# Reading a minibinder interface, side chain by side chain

The surface we are covering belongs to a DUF7053 domain-containing protein from Diaporthe. It consists of a helical stretch, where greasy side chains sit among positive charges, and the loops beside it. Against it lies a 65-residue minibinder that makes contact through two helices.

The target, possibly one domain of the full protein: MPSEATITTTLATGVKEEAVIASLHNHEVYIKVTCPHLIDYKKISGEPAVGQSCVYEVTDKRPIGQTTFRLTLVNQPKGIDATVDGKSPTGSIHIESKWSVTSGRIEESIAIDSNAIMKRMIKGSVEKSHPEHHQSFVQAAQA

The starting binder: NREENRRALREIARQFAELEREFMELLRAALAAGDNERVRELFKQYRRFSGFLRRTAERIIRRLQ

On the target, the helical part offers Ala116, Ile117, Met118, Arg120, Met121 and Lys128, while the loops offer Arg62, Pro63, Ile64, Pro89, Thr90 and Asn115. Every structure and every change in binding here is a computational prediction, unconfirmed by measurement.

A script makes the replacements, always in the binder. We compare each mutant with the reference, the leading design at that moment, beginning with the starting binder.

## 1. Positions 22 and 46

Glu22Arg with Tyr46Met is strongly disfavored by the calculation. In the reference, Glu22 forms a salt bridge with the target's Arg120, and Tyr46 grazes its Ile117. The mutant has no reliable placement, so we cannot read new contacts. Setting arginine against arginine is a plausible cause, though the methionine may contribute.

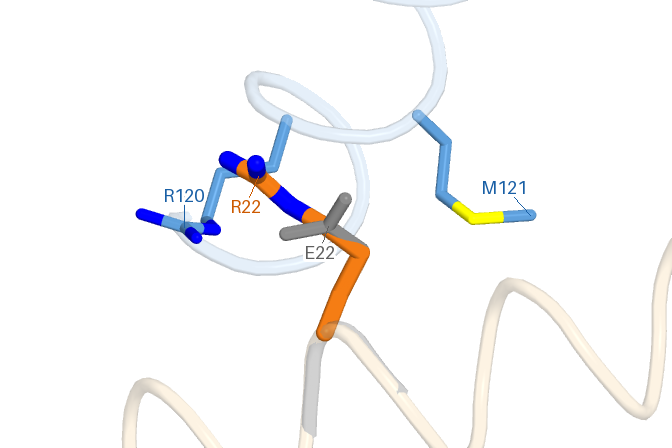
Glu22Arg overlaid on the reference pose near Arg120 and Met121, with the old side chain gray, the new one orange and target residues blue. Throughout, dashed lines are the polar contacts of just the one model drawn; a bond that most other predictions lack is treated as absent in the text.

## 2. Positions 19, 22 and 60

Leu19Asn, Glu22Val and Ile60Val together are about level with the reference by the score. Val22 gives up the salt bridge but rests against the target's Ile117 as well as Arg120. Polar Asn19 only brushes Ile117 and Met121, and the shorter Val60 lets go of target Ile64. Gains and losses may cancel, and the reference stays.

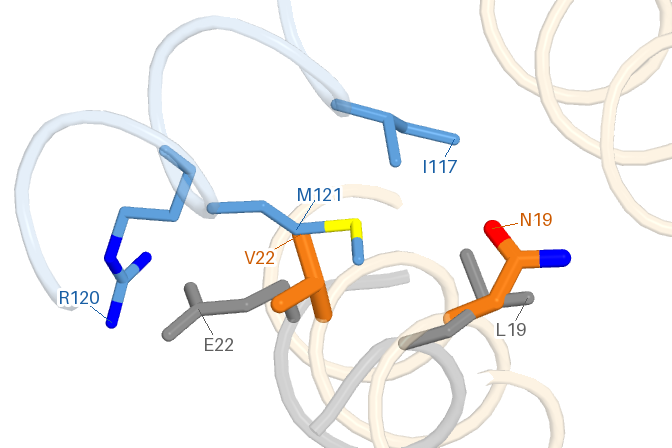
Glu22Val and Leu19Asn with target Ile117, Arg120 and Met121.

## 3. Positions 38, 42 and 60

Arg38Trp, Leu42Ile and Ile60Leu are predicted to weaken binding greatly. Arg38 and Leu42 skim the target's Ala116 and Ile117 respectively, while Ile60 lies against its Ile64. No dependable complex emerges for the mutant. A bulky tryptophan may fit poorly at this edge, but the old contacts explain little.

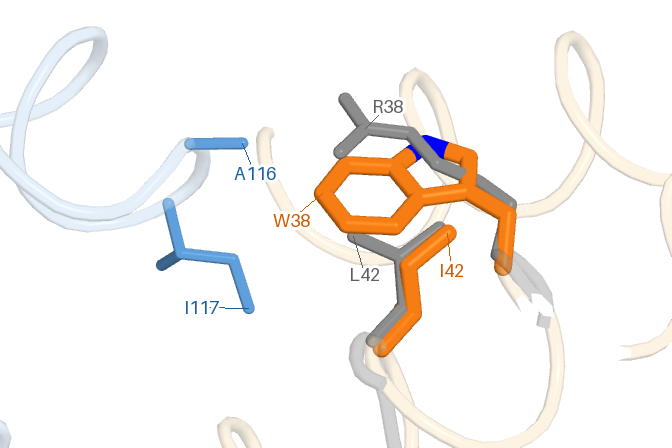
Arg38Trp and Leu42Ile overlaid on the reference pose beside target Ala116 and Ile117.

## 4. Positions 45 and 56

The pair Gln45Leu and Thr56Ile is inferior by the score. Gln45, on the second helix, touches the target's Asn115 and Ile117 and hydrogen-bonds to the Ile117 backbone. Leucine keeps the contacts but has no polar group for the bond. Since Ile56 meets target Ile64 just as threonine does, the missing bond is the likelier cost.

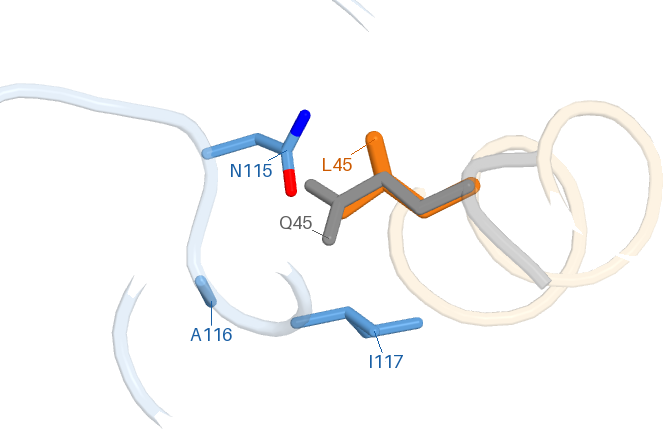
Gln45Leu with target Asn115, Ala116 and Ile117.

## 5. Positions 42 and 59

With Leu42Val and Arg59His, the mutant is far inferior by the score. Val42 grazes the target's Ile117 as leucine does, and His59 makes fuller contact with target Ile64 than arginine does. These contacts do not account for the drop. Valine suits helices less well than leucine, so part of the cost could lie within the binder.

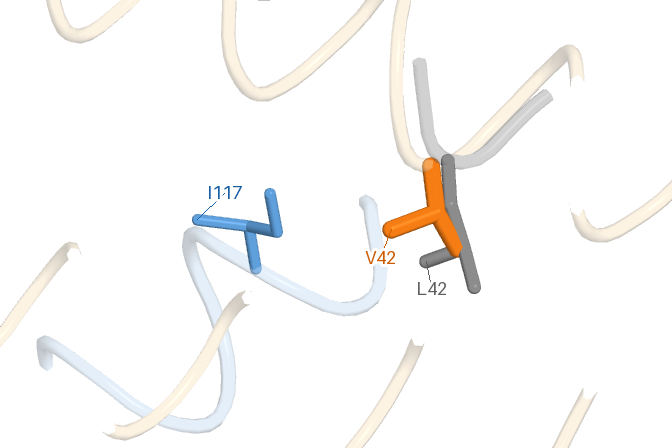
Leu42Val next to target Ile117.

## 6. Positions 11, 18 and 52

The calculation heavily disfavors Glu11Ala, Glu18Asp and Phe52Ile. Ala11 loses a faint contact with the target's Pro63, and Asp18, a carbon shorter than glutamate, hardly reaches its Met121. Ile52 touches target Pro89 and Thr90, but without the flat aromatic face that suits a proline ring. The salt bridge from binder Glu4 to target Lys61 also disappears, so several losses may add up.

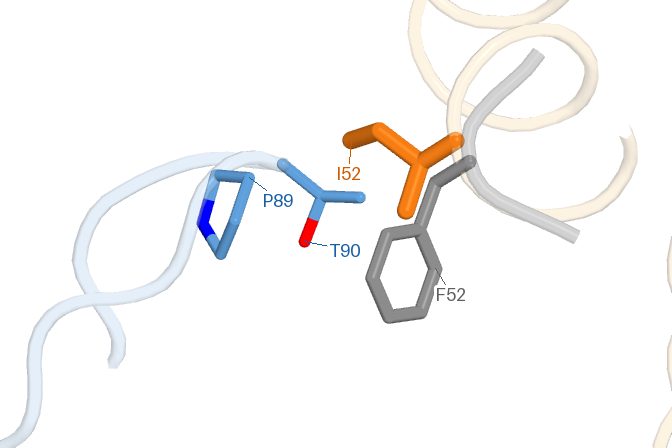
Phe52Ile with target Pro89 and Thr90.

## 7. Positions 15, 25 and 59

Next come Gln15Gly, Glu25Lys and Arg59Glu, which are predicted to weaken binding. Glu25 pairs with the target's Arg120, and lysine turns that attraction into likely repulsion. Gly15 remains marginal to target Met121 but may loosen the first helix. Glu59 gains contact with target Ile64, apparently too little to compensate.

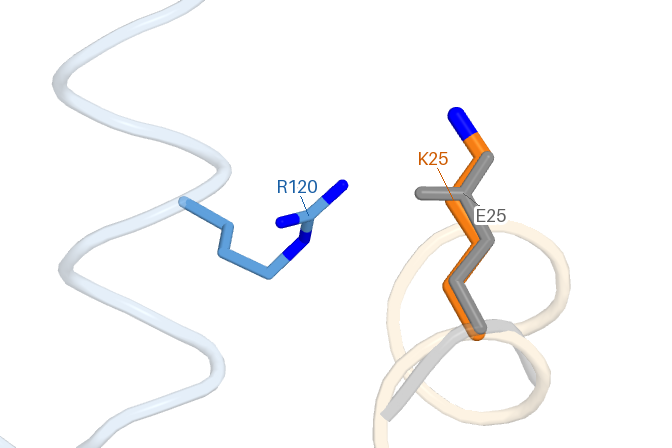
Glu25Lys facing target Arg120.

## 8. Positions 14 and 49

Arg14Trp plus Phe49Asn is predicted to weaken binding sharply. Arg14 sits near the target's Lys128, also positive, while Phe49 nestles among its Thr90, Met118 and Met121. The mutant cannot be placed with confidence. Small, polar asparagine would leave that largely nonpolar patch poorly covered, making it my main suspect, though the tryptophan is not tested separately.

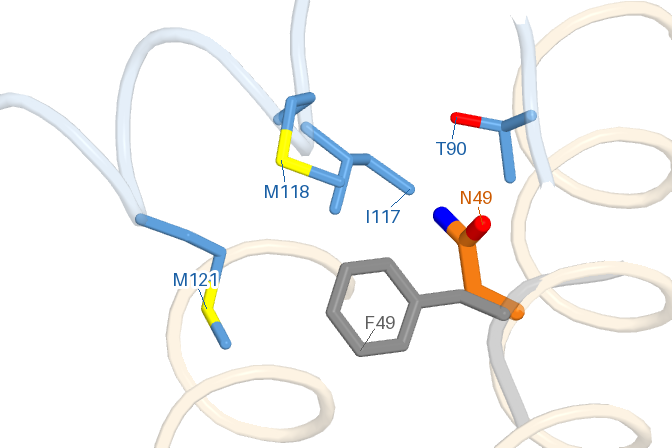
Phe49Asn overlaid on the reference pose with target Thr90, Ile117, Met118 and Met121.

## 9. Positions 4, 19 and 49

Glu4Lys, Leu19Glu and Phe49Leu prove much inferior by the score. The binding geometry is uncertain, so we reason from the reference. Lys4 would repel target Lys61, Glu19 would bring a charge to greasy target Ile117, and Leu49 would offer the target's methionines less surface than a ring. Any of these could matter.

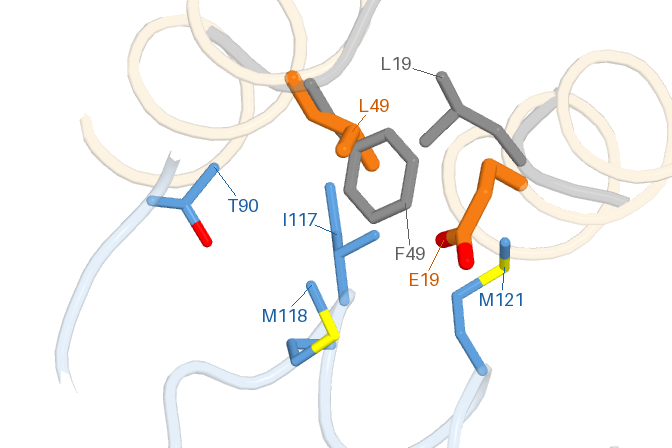
Phe49Leu and Leu19Glu overlaid on the reference pose with target Thr90, Ile117, Met118 and Met121.

## 10. Positions 18, 38 and 52

Glu18Ser, Arg38Tyr and Phe52Glu are disfavored by a wide margin in the calculation. Again there is no trustworthy pose. Serine is probably too short to cover the target's Met121, and glutamate replaces the ring on its Pro89 with a charge. The effect of tyrosine near target Ala116 is unclear.

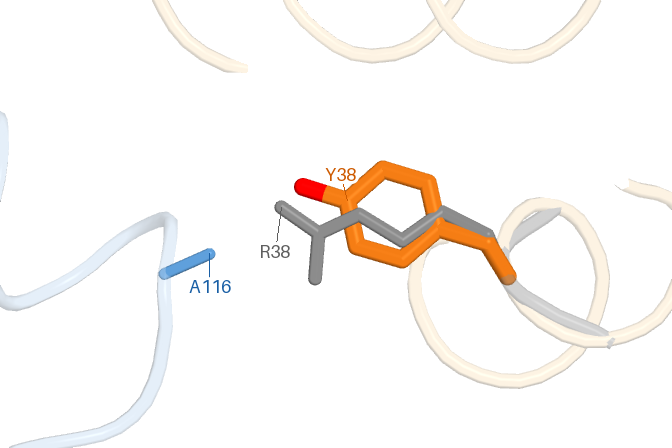
Arg38Tyr overlaid on the reference pose near target Ala116.

## 11. Positions 18, 45 and 56

The combination of Glu18Asp, Gln45Asn and Thr56Asn is inferior by the score. Asp18 withdraws from the target's Met121, and Asn56 only skims its Ile64. Asn45 still touches target Asn115 but loses Ile117, backbone hydrogen bond included. Taken with the leucine result, this suggests that position 45 needs both glutamine's amide and its reach.

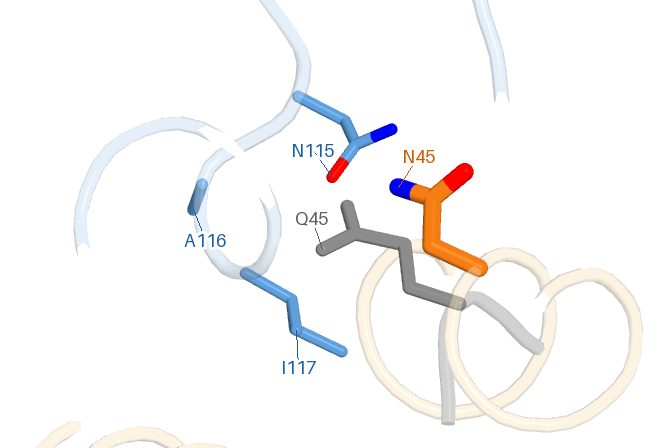
Gln45Asn with target Asn115, Ala116 and Ile117.

## 12. Positions 22 and 56

Glu22Val with Thr56Asn is predicted to strengthen binding. Valine again trades the salt bridge for nonpolar contact with the target's Ile117, while still touching Arg120. Asn56 keeps threonine's contact with target Ile64, and binder Leu42 now settles against Ile117. Better burial of that isoleucine is a reasonable explanation, although neither replacement is tested alone. Both carry forward into the new reference.

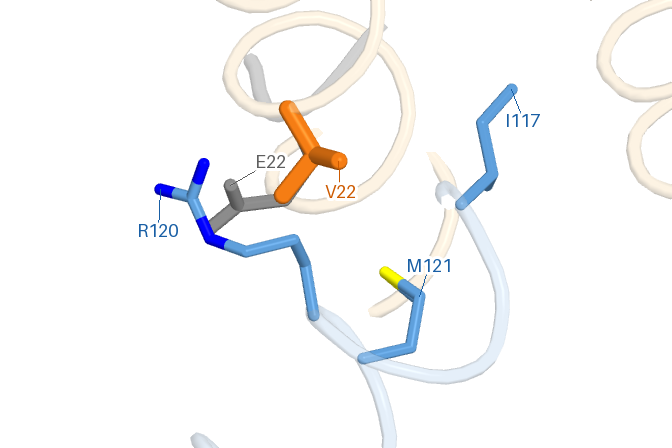
Glu22Val with target Ile117, Arg120 and Met121.

## 13. Positions 52, 59 and 60

The calculation favors Phe52Tyr, Arg59Ile and Ile60Ala. In the current reference, neither Arg59 nor Ile60 holds a lasting contact. Ile59 now lies against the target's Ile64, a good hydrophobic match, and Ala60 brushes it. Tyr52 leaves Ile64 but keeps a ring on target Pro89, and binder Ala8 regains target Pro63. The fit to these loops may be better overall, and all three replacements join the reference.

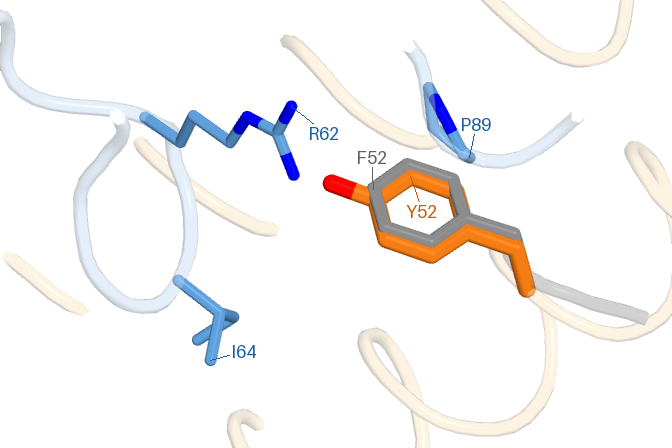
Phe52Tyr with target Arg62, Ile64 and Pro89.

## 14. Positions 26, 38 and 48

Leu26Phe, Arg38Ala and Arg48Ala are disfavored by the calculation. Phe26 meets the same target residues as leucine: Ala116, Ile117 and Arg120. Ala48 still touches target Thr90, while Ala38 loses a slight contact with Ala116. Binder Leu19 comes away from target Met121, perhaps because the larger ring shifts the first helix.

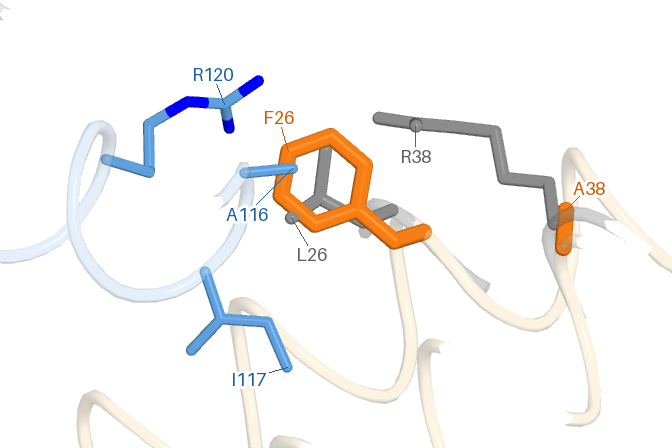
Leu26Phe and Arg38Ala with target Ala116, Ile117 and Arg120.

## 15. Positions 12, 26 and 60

Introducing Ile12Met, Leu26Met and Ala60Met is predicted to weaken binding. Met26 keeps leucine's partners, and Met60 settles on the target's Pro63 and Ile64, which Met12 no longer grazes. Binder Ala8 and Glu11 lose Pro63, and Val22 loses target Ile117. That loosening of the first helix seems to outweigh new hydrogen bonds from binder Gln45 and Arg48 to the target's backbone.

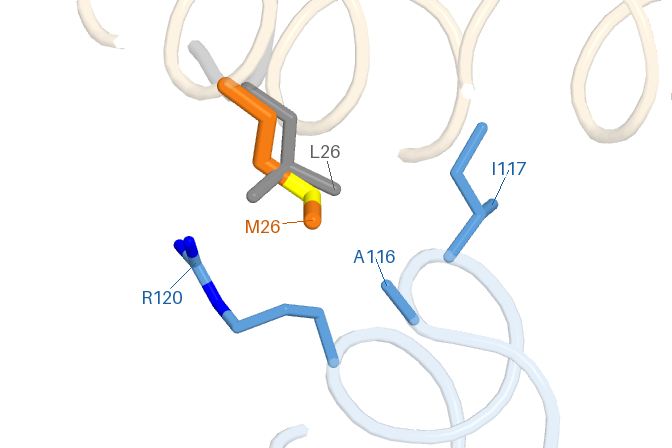
Leu26Met with target Ala116, Ile117 and Arg120.

## 16. Positions 4, 19 and 59

By the score, Glu4Thr, Leu19Phe and Ile59Val are far inferior to the reference. Position 4 has no lasting contact before or after, and Val59 stays on the target's Ile64. Phe19 keeps target Met121 and adds Ile117. The ring may crowd this spot, but the contacts alone do not explain so large a loss.

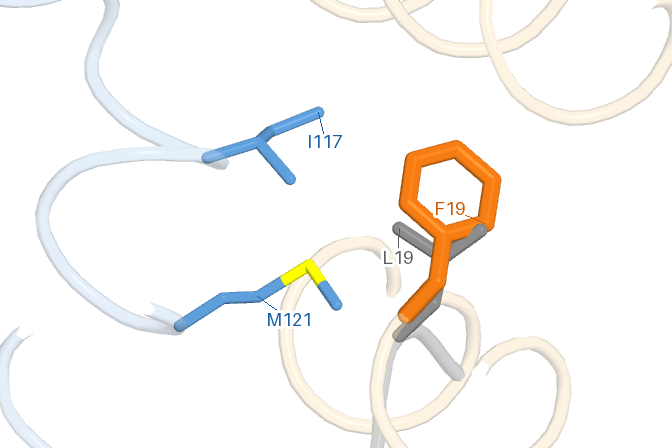
Leu19Phe with target Ile117 and Met121.

## 17. Positions 18, 19 and 56

Glu18Val, Leu19Val and Asn56Asp give a mutant that the calculation disfavors. Both valines retain the target's Met121, and Asp56 retains its Ile64. Hydrogen bonds appear elsewhere, but binder Leu42 loses target Ile117. Adjacent valines may strain the helix, and a charge beside Ile64 may be costly to bury.

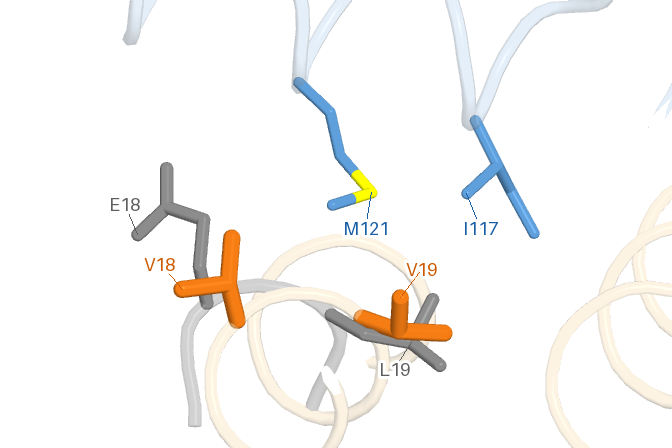
Leu19Val and Glu18Val with target Ile117 and Met121.

## 18. Positions 8, 46 and 52

Ala8Leu, Tyr46His and Tyr52Leu are predicted to weaken binding. Leu8 extends from the target's Pro63 to Ile64, while binder Glu11 loses Pro63. His46, like tyrosine, only brushes target Ile117. Leu52 touches target Pro89 and Thr90, as isoleucine does in mutant 6, and the missing aromatic ring may again be the cost.

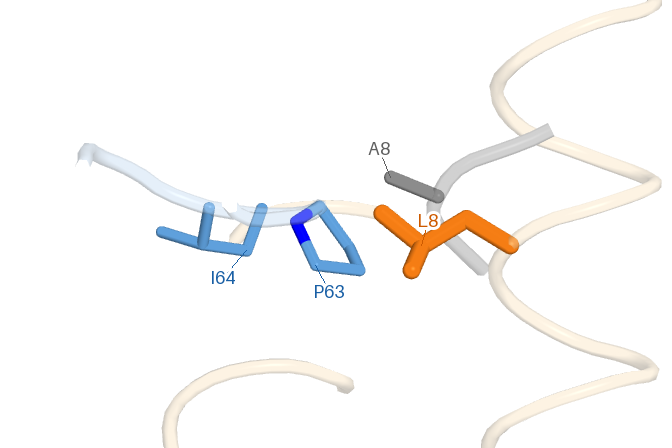
Ala8Leu with target Pro63 and Ile64.

## What this target wants

The best design is mutant 13, carrying Glu22Val, Phe52Tyr, Thr56Asn, Arg59Ile and Ile60Ala. It is far superior to the start by the score, and its interface is predicted with confidence.

Its sequence: NREENRRALREIARQFAELERVFMELLRAALAAGDNERVRELFKQYRRFSGYLRRNAEIAIRRLQ

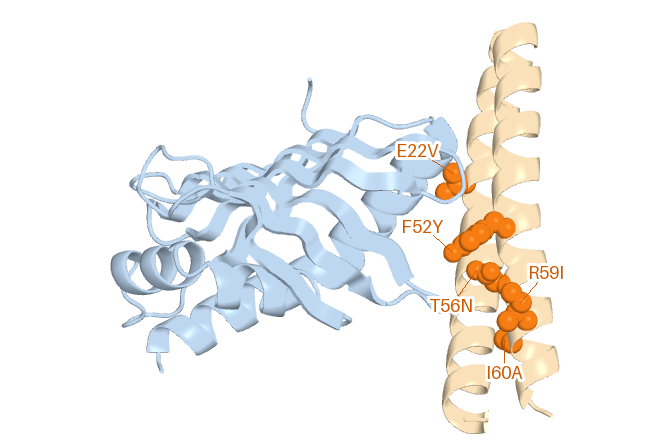
The whole final complex, with the target pale blue, the binder pale orange and side chains that differ from the start as orange spheres.

Because replacements always come in groups, the lessons for single positions are inferences. The predictions favor hydrophobic cover for the target's Ile117 and Met121, supplied by binder Leu19, Val22, Leu26, Leu42 and Phe49. They also favor specific polar partners around that patch: Gln45 bonding to the Ile117 backbone, Glu25 pairing with target Arg120, and Glu18 reaching across Met121.

At the loops, the predictions favor an aromatic ring at binder position 52 against target Pro89, and Arg48 stays beside target Thr90. Binder Ile59 and uncharged Asn56 meet target Ile64, with small alanines at positions 8 and 60 near the same loop.

They argue against positive charge at binder positions 22 and 25, giving up the rings at 49 and 52, shortening 18 or 45, and exchanging the leucines at 19, 26 and 42. Extra bulk or extra contacts are not enough on their own: the calculation appears to prefer side chains that fit without displacing their neighbors.